# Shaping a nanobody against a Vibrio zinc finger protein

The target is a DksA/TraR C4-type zinc finger domain-containing protein from Vibrio, or possibly one domain of it. The binding site lies mostly along one helix, where a hydrophobic patch sits among charged side chains, and extends onto a second helical stretch.

Target sequence: MDNSNPEMTNEMREAFRTRLIEEEIKVTNSRKAALEAANGTHEKTADQCDEASRIEDRNYHLAMADQQLLRLREIQVALKNFDDDFGYCIDCGDEINIKRLEINPAYQRCTSCEHDHSLRKKNG

Starting binder, a 116-residue nanobody (VHH): QLQLVESGGGLVQAGGSMRLSCAASGSLLNHFIGWHRQAPGKQRELVAAIFEDASAYDDSVKGRFTISRDNTKNTVYLQMNSLKVEDTAVYYCARLFVSDGGLYYWGQGTQVTVSS

A model of the two together, with the target as the first chain:
């Protein structure tokens, strides 16, 4: 067992799990608010916003809701397989560096495999 | 498909406690379950969620509400302590199912009324 990067303790693992659930709650409620704002922007025309401005405001909120849905899917995938798979790269199976998980607990790949995945997308 | 049924609501005085139950038709394993509430004239909001043994809360209920589960009874609980009048709402439990656009399948819910 390589210990050059401190091993993830059970306490750290459970903290990451809790952080994912906390983010799920925040993003879920923020998406509901964004969808309501998109609907309210369309309905609240007290004075002249021209039609283009009103459409831009609605589209901005819908785009936020779409980004938030993508994030929810990432969190759900990470939570669904958490007990078996958290902290390990889906491509190579090696441990993901704890610093990467501190940035984003939903990361699925180590740095090396993420780089290879990025090159594959560019070269199509 | 996992069906969820809420129960346990009622009338309670401010400062009091109440426990809600969410009975599932099958195993809770690998299901993300949340308690949502909808106060009169307001949007439904997710206030507590549990996945396996980990749970988290909206800031409005932290320290007062506790979500837990019992896998032998396939039931999720919401223990509500130090209740406030603003906790008055219909409470719903639901599985978060984002693969169909984040749609929730709502039951009838259970009414919680907190009187001063």
């Amino acid at each position: 067992m390589d210990n050059s990067n401190p091993e993830m303790t059970n306490e750290m693992r459970e903290a990451f799990r809790t952080r994912l659930i906390e983010e799920e709650i925040k993003v879920t409620n923020s998406r509901k608010a964004a969808l309501e704002a998109a609907n309210g922007t369309h309905e609240k025309t007290a004075d002249q916003c021209d039609e283009a401005s009103r459409i831009e405001d609605r589209n901005y909120h819908l785009a936020m809701a779409d980004q938030q849905l993508l994030r929810l899917r990432e969190i759900q995938v990470a939570l669904k397989n958490f007990d078996d798979d958290f902290g390990y790269c889906i491509d190579c199976g090696d441990e993901i560096n704890i610093k990467r998980l501190e940035i984003n607990p939903a990361y699925q790949r180590c740095t090396s495999c993420e780089h290879d995945h990025s090159l594959r997308k560019k070269n199509g | 498909q996992l069906q969820l049924v809420e129960s346990g609501g009622g009338l309670v005085q401010a400062g009091g406690s109440m426990r809600l139950s969410c009975a599932a038709s099958g195993s809770l394993l690998n299901h993300f379950i949340g308690w949502h509430r909808q106060a009169p004239g307001k949007q439904r909001e997710l206030v507590a969620a549990i996945f396996e043994d980990a749970s988290a809360y909206d800031d409005s209920v932290k320290g007062r509400f506790t979500i837990s589960r019992d896998n032998t009874k396939n039931t999720v609980y919401l223990q509500m302590n130090s209740l406030k009048v603003e906790d008055t709402a219909v409470y719903y439990c639901a599985r978060l199912f984002v693969s169909d656009g984040g749609l929730y399948y709502w039951g009838q819910g259970t009414q919680v009324t907190v009187s001063s």

Numbering runs sequentially along each chain and follows no antibody scheme. However plausible, all structures and binding effects here are computed predictions, not measurements.

At the start, the binder's framework residue L46 and CDR2 residues A49 and A56 together cover target I21, E22, I25 and T28. Binder F32, in CDR1, lies against target I21 and E24, while framework H36 and Q43 form hydrogen bonds to target K32 and E36. Each candidate is made from the working design, the best one so far, and compared with it.

## 1. F32L, A56E and G101F

Is binding lost with F32L, A56E and G101F? Yes, predicted binding declines steeply. In the working design, binder F32 rests against target I21 and E24, binder A56 against target I21 and E22, and G101 in CDR3 grazes target R31, L69 and R73.

The candidate cannot be placed reliably on the target, so its new contacts are unknown. A glutamate beside target E22 could be repelled, but the three effects cannot be separated. The starting sequence remains the working design.

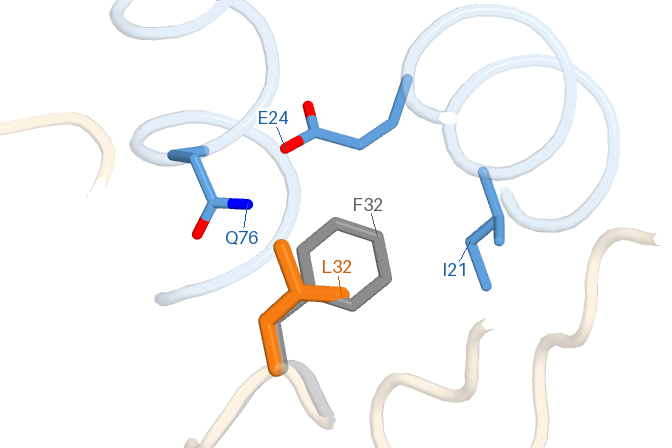
F32L near target I21, E24 and Q76, with the candidate laid onto the earlier pose, the old side chain in gray, the new one in orange and target residues in blue. In every panel, a dashed line is a polar contact in that particular model; the text counts only contacts that most of the models share.

## 2. A54D

Could A54D boost the binder's affinity for the target? No, it is predicted to reduce binding greatly. A54 in CDR2 sits against target R17, so an aspartate might seem a natural salt-bridge partner, yet no dependable binding arrangement emerges.

Opposite charges need suitable geometry to repay the cost of shedding water, and this spot may offer room only for something small and uncharged. Alanine stays.

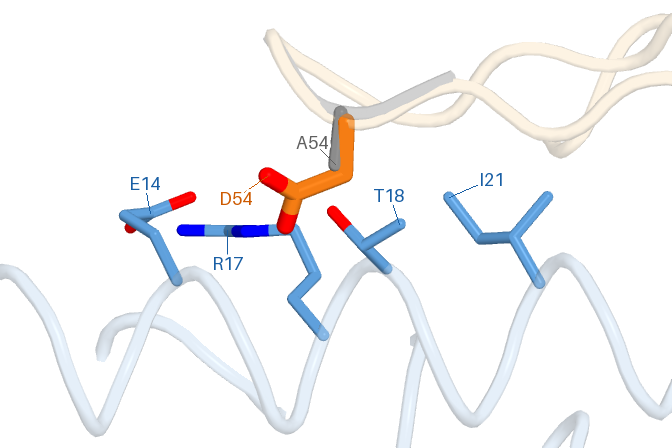
A54D overlaid on the earlier pose, with target E14, R17, T18 and I21.

## 3. F97G

If F97G were made, would binding suffer? No, predicted binding would actually improve. Neither phenylalanine nor glycine at this CDR3 position holds a lasting contact with the target. Elsewhere, binder Q43 gains packing against target K32 and binder R44 gains a backbone hydrogen bond to it, while binder L96 loses its packing against target E24.

The benefit therefore looks indirect: removing the ring may let the loop and framework settle differently. F97G enters the working design.

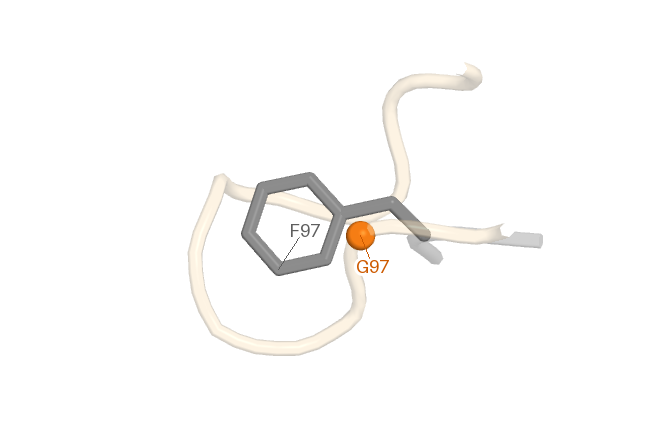
F97G, with no target residue near enough to draw.

## 4. G101E

Would G101E disrupt binding? Yes, binding is expected to weaken. Binder G101 brushes target R73, but the glutamate finds no stable partner, and binder Q43 loses a hydrogen bond to the backbone of target K32.

The added charge apparently earns nothing from the nearby arginine and may unsettle the fit farther away. This candidate is set aside.

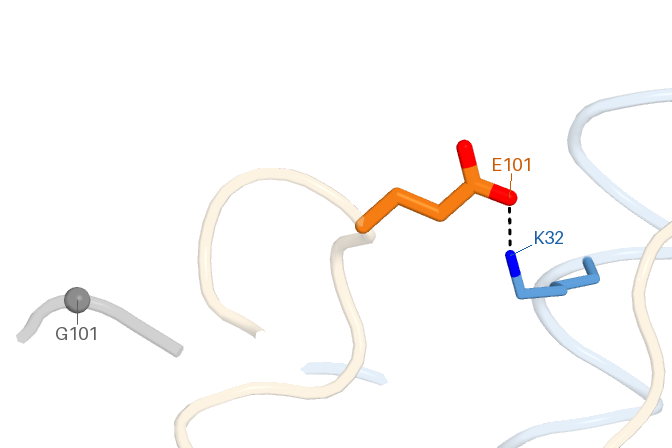
G101E with target K32, the old binder laid onto the new pose.

## 5. F32I

Does F32I affect how the binder holds the target? It seems to: modelled binding weakens severely. Binder F32 now lies against target E24 and L79, whereas the isoleucine version has no well-defined placement.

Isoleucine is hydrophobic too, but it is shorter and branches near the backbone, which suggests that reach or shape matters at this CDR1 position. The working design is unchanged.

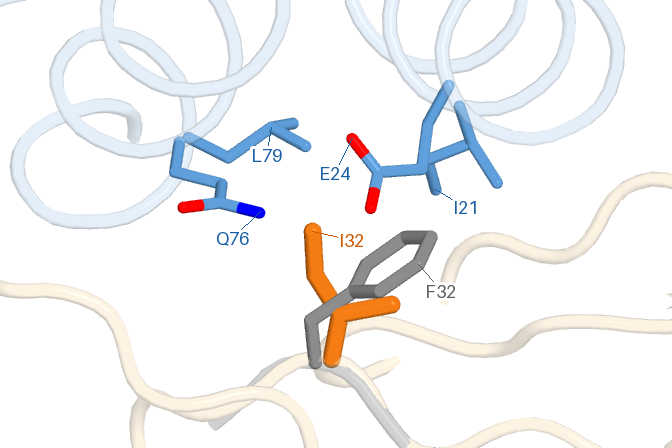
F32I among target I21, E24, Q76 and L79.

## 6. D58W

Is binding lost with D58W? Yes, predicted binding declines. D58 in CDR2 only skims target I25 and N29, while tryptophan presses against I25, K26 and N29. However, binder Q43 and R44 both lose hydrogen bonds to target K32, and binder E52 comes close to the like charge of target D83.

Those costs seem to outweigh the extra local packing, so aspartate is retained.

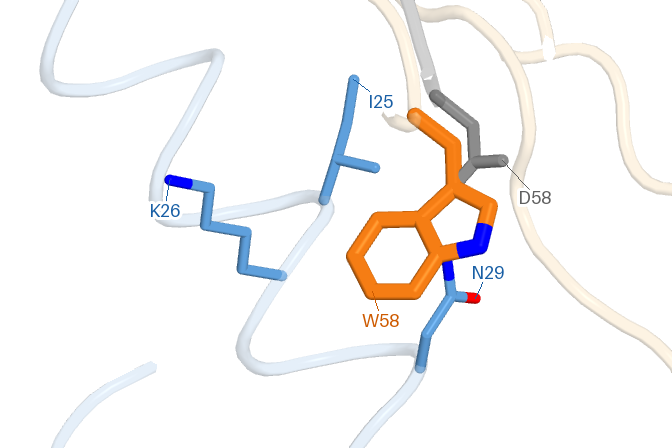
D58W beside target I25, K26 and N29.

## 7. S55D, V98D and Y104P

Could S55D, V98D and Y104P together strengthen binding? No, a large loss is predicted. Beforehand, S55 in CDR2 lightly contacts target T18 and I21. In CDR3, V98 leans on target Q76 and Y104 grazes target E24 and T28.

No credible complex emerges afterward. Two new acids could be costly to bury, and proline could distort the loop, but this candidate alone cannot assign the blame. None is kept.

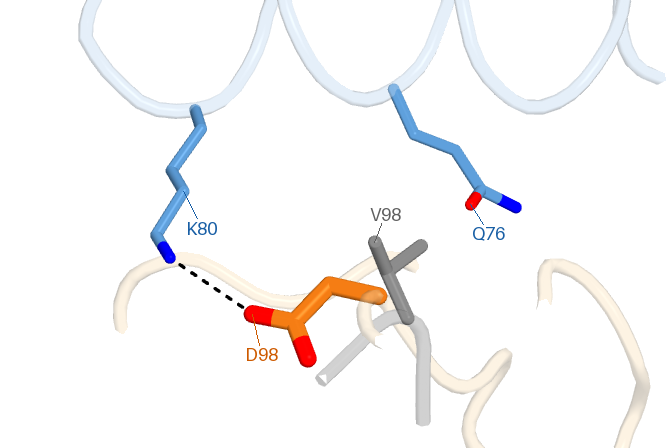
V98D with target Q76 and K80.

## 8. L96N

If L96N were made, would binding suffer? No, it is predicted to hold about steady. L96 in CDR3 makes only glancing contact with target Q76, and asparagine forms a hydrogen bond to target E24.

An interface hydrogen bond replaces bonds to water, which may explain why this one brings no clear gain. The working design keeps leucine.

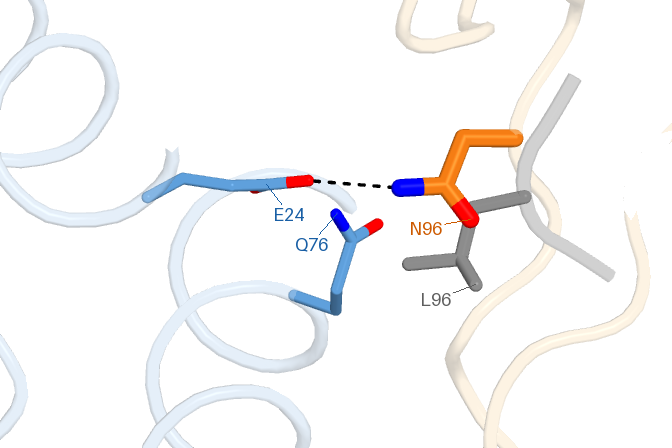
L96N with target E24 and Q76.

## 9. A49Y, S55D and G101W

Would A49Y, S55D and G101W disrupt binding? Yes, computed binding is badly disrupted. Binder A49 nestles against target I21 and I25. Binder S55 just reaches target T18 and I21, as binder G101 does target R73.

With two large rings and a charge added, the binder has no trustworthy position on the target. Crowding and charge burial are both possible causes, and the working design stands.

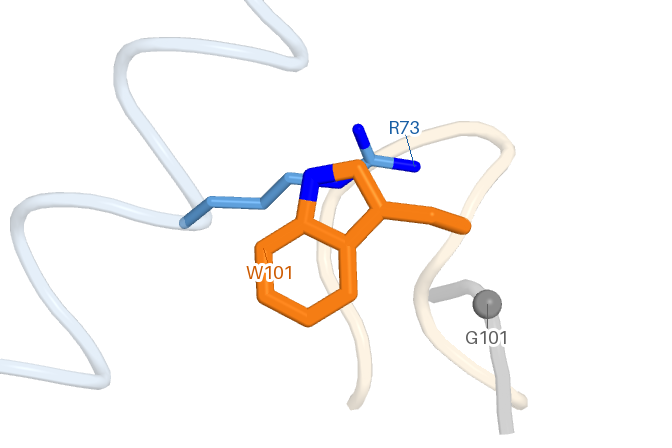
G101W overlaid on the earlier pose, near target R73.

## 10. S55D

Does S55D alone affect binding? It seems to: predicted binding weakens drastically. The binder's serine sits at the edge of target T18 and I21, and aspartate leaves the complex without a reliable structure.

A carboxylate may be poorly tolerated so near the hydrophobic patch. It could account for candidates 7 and 9, though that does not clear their other substitutions. Serine stays.

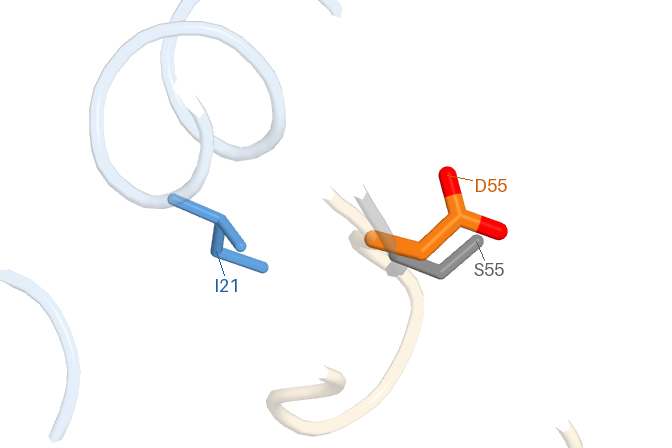
S55D overlaid on the earlier pose, beside target I21.

## 11. A49Y

Is binding lost with A49Y alone? Yes, it falls sharply in the prediction. The methyl group of binder A49 fits against target I21 and I25, and no convincing fit is found with tyrosine.

Although hydrophobic patches often welcome aromatic rings, the surfaces here probably lie too close together to admit one. Alanine is retained.

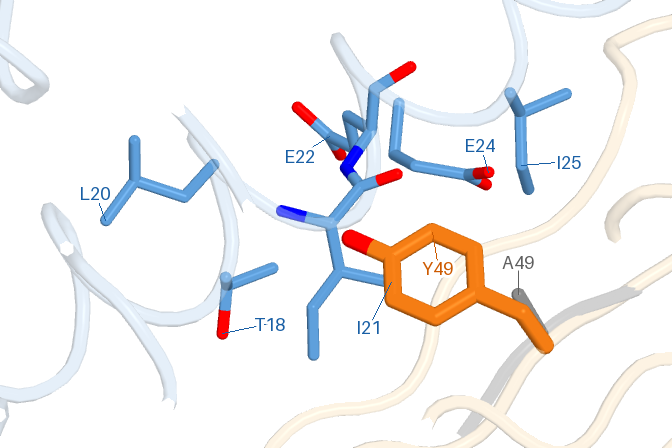
A49Y overlaid on the earlier pose, with target residues including I21, E22, E24 and I25.

## 12. F32R

Could F32R boost affinity? Yes, it is predicted to strengthen binding. Binder F32 lies against target E24 and L79; arginine keeps the L79 contact and forms a salt bridge with E24. Its long chain and charged tip seem to suit this mixed surface, offering reach that isoleucine lacks.

The binder also shifts. Its F51 and L96 gain packing against target R17 and E24 respectively, and its D58 forms a hydrogen bond to target N29, while its H36 and Q43 lose contacts with target K32. F32R joins F97G in the working design.

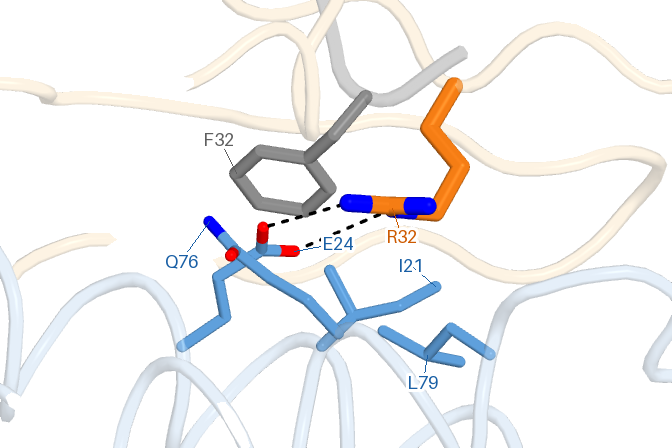
F32R among target I21, E24, Q76 and L79.

## 13. L96K

If L96K were made, would binding suffer? Yes, predicted binding would suffer heavily. Binder L96 now rests against target E24, but lysine yields no dependable complex in which to look for a salt bridge.

Binder R32 already pairs with that glutamate, so a second positive charge may crowd or repel it. This would fit the tolerance of neutral asparagine, although that was tested before F32R. Leucine remains.

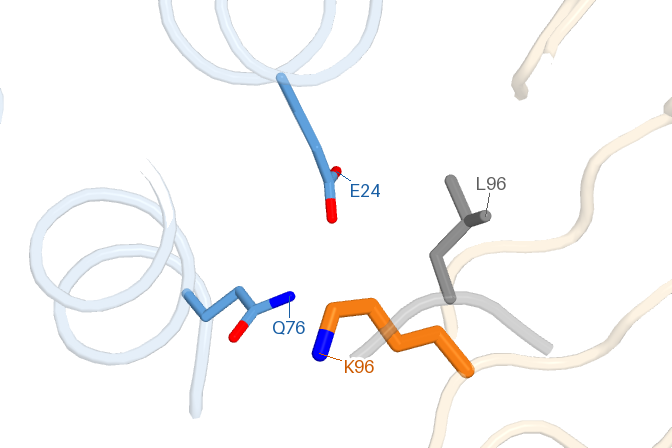
L96K overlaid on the earlier pose, with target E24 and Q76.

## 14. A56Y

Would A56Y disrupt binding? Yes, a severe disruption is predicted. Binder A56 is tucked against target I21 and E22, and with tyrosine the binder's placement becomes uncertain.

As at binder position 49, a ring probably needs more room than the target helix leaves. The substitution is dropped.

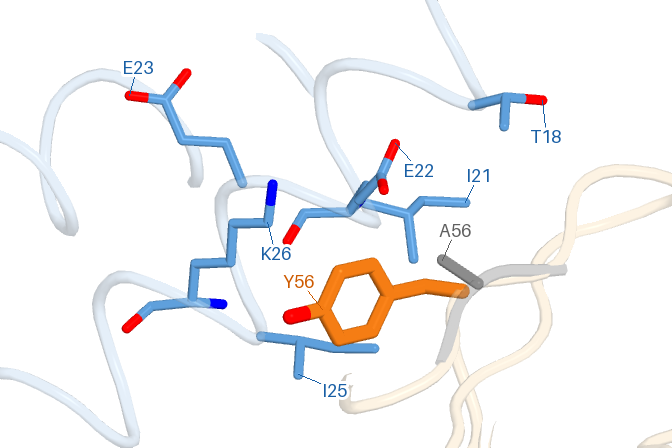
A56Y overlaid on the earlier pose, with target residues including T18, I21, E22 and I25.

## 15. G97Y

Does G97Y change how well the binder binds? It seems to: modelled binding weakens. Binder G97 skims target E24 and Q76, while tyrosine brushes only Q76. Neighboring binder V98 gains packing against target R73 and Q76.

These contacts do not explain the decline, but it agrees with the earlier gain from removing a ring here. Glycine stays.

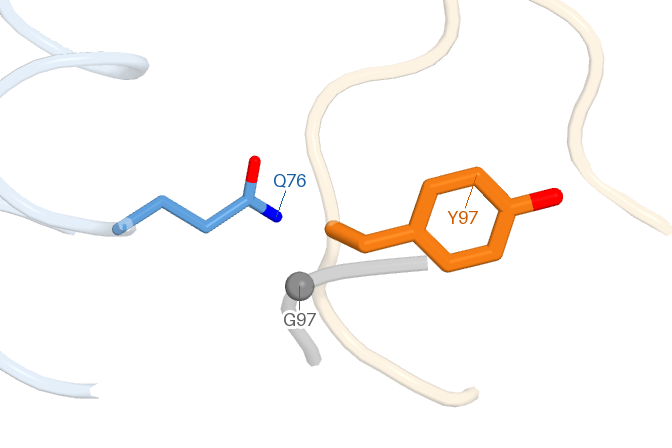
G97Y near target Q76.

## 16. N30I, A49Y and F51T

Is binding lost with N30I, A49Y and F51T? Yes, the predicted decline is large. In the working design, N30 in CDR1 grazes target D83, binder A49 meets target I25, and F51 in CDR2 spreads across target R17, I21, L79 and F82.

The candidate has no reliable bound arrangement. A49Y was damaging alone and may suffice here, so little can be concluded about the other two. All three are discarded.

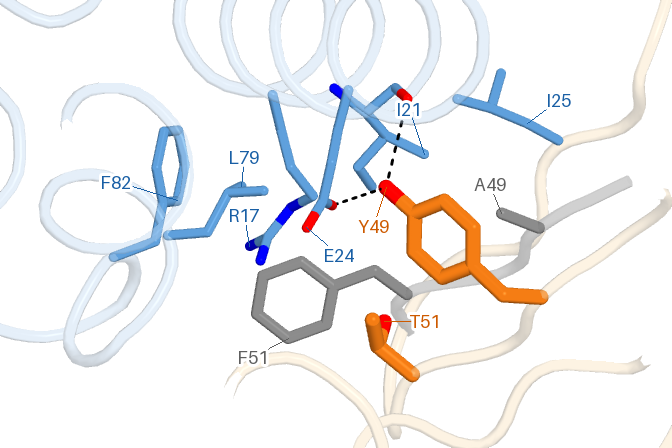
A49Y and F51T with target R17, I21, E24, I25, L79 and F82.

## 17. S99W

Could S99W tighten binding? No, binding is expected to stay roughly level. S99 in CDR3 lightly touches target R73, and tryptophan makes similarly faint contact with R73 and K80.

This position appears to lie at the rim, where a large ring has room but little to grip. The working design keeps serine.

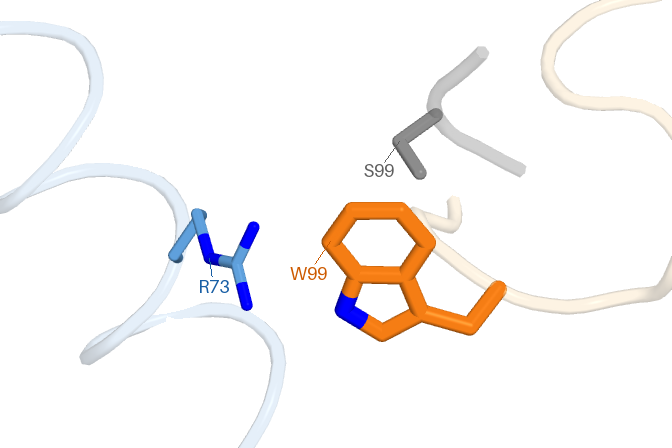
S99W near target R73, the old binder laid onto the new pose.

## 18. A56T

If A56T were made, would binding suffer? Yes, computed binding would suffer greatly. Alanine at this binder position fits against target I21 and E22, while threonine gives no convincing complex.

Threonine is much smaller than tyrosine, so even a modest, branched enlargement seems too much here. Alanine stays.

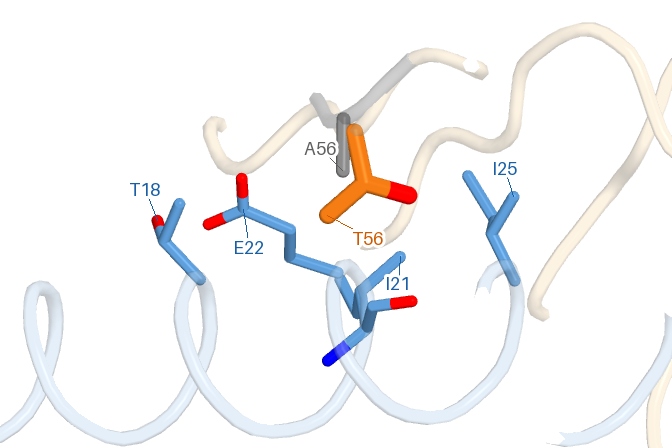
A56T overlaid on the earlier pose, with target T18, I21, E22 and I25.

## 19. F51G, E52G and G101E

Would F51G, E52G and G101E disrupt binding? No, together they enhance predicted binding. Binder position 51 trades broad packing against target R17, I21, L79 and F82 for light contact with R17 and I21. Binder E52 lies against target R17 and near the like charge of target D83, whereas glycine merely brushes R17. Binder position 101 has no lasting contact before or after.

Relief of charge repulsion, or a more flexible CDR2, may outweigh the lost packing. No single substitution can take the credit, and G101E alone was unfavorable in an earlier working design. All three are carried forward.

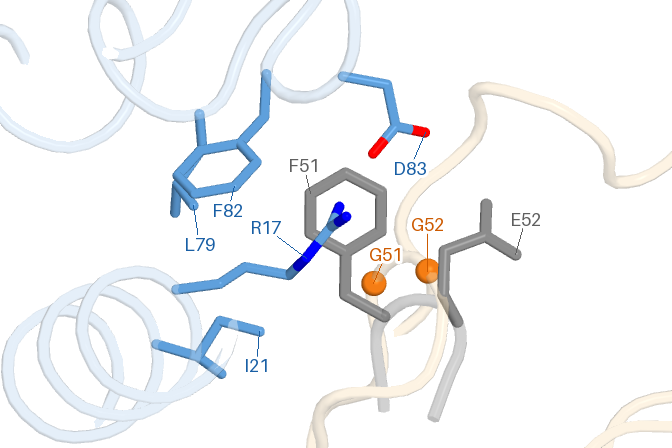
F51G and E52G with target R17, I21, L79, F82 and D83.

## What the target wants from a binder

The best design overall is candidate 19, carrying F32R, F51G, E52G, F97G and G101E. It is predicted to bind far better than the starting nanobody, with a confidently modelled interface.

Final sequence: QLQLVESGGGLVQAGGSMRLSCAASGSLLNHRIGWHRQAPGKQRELVAAIGGDASAYDDSVKGRFTISRDNTKNTVYLQMNSLKVEDTAVYYCARLGVSDEGLYYWGQGTQVTVSS

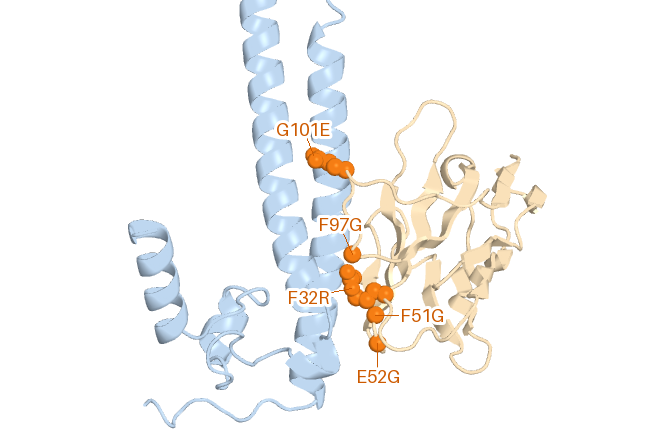
The whole final complex, with the target in pale blue, the binder in pale orange and side chains that differ from the start as orange spheres.

The predictions favor small CDR2 side chains against the main helix: binder A49 on target I25, binder A54 on target R17 and binder A56 on target I21 and E22. At binder position 32 they favor arginine, which pairs with target E24 while lying against target L79.

The rest of the modelled interface combines hydrophobic and polar contacts. Binder L46 covers target I25 and T28, and both its backbone and binder D58 form hydrogen bonds to target N29. Binder Q43 and the backbone of binder R44 hold target K32. Glycine is favored over aromatic rings at binder position 97, while the glycines at 51 and 52 are supported only as part of a combination.

On the binder, the predictions argue against bulk at 49, 56 and 58, aspartate at 54 or 55, isoleucine at 32, and lysine at 96 alongside R32. Overall, they favor a close fit and one well-placed salt bridge over simply adding surface or charge.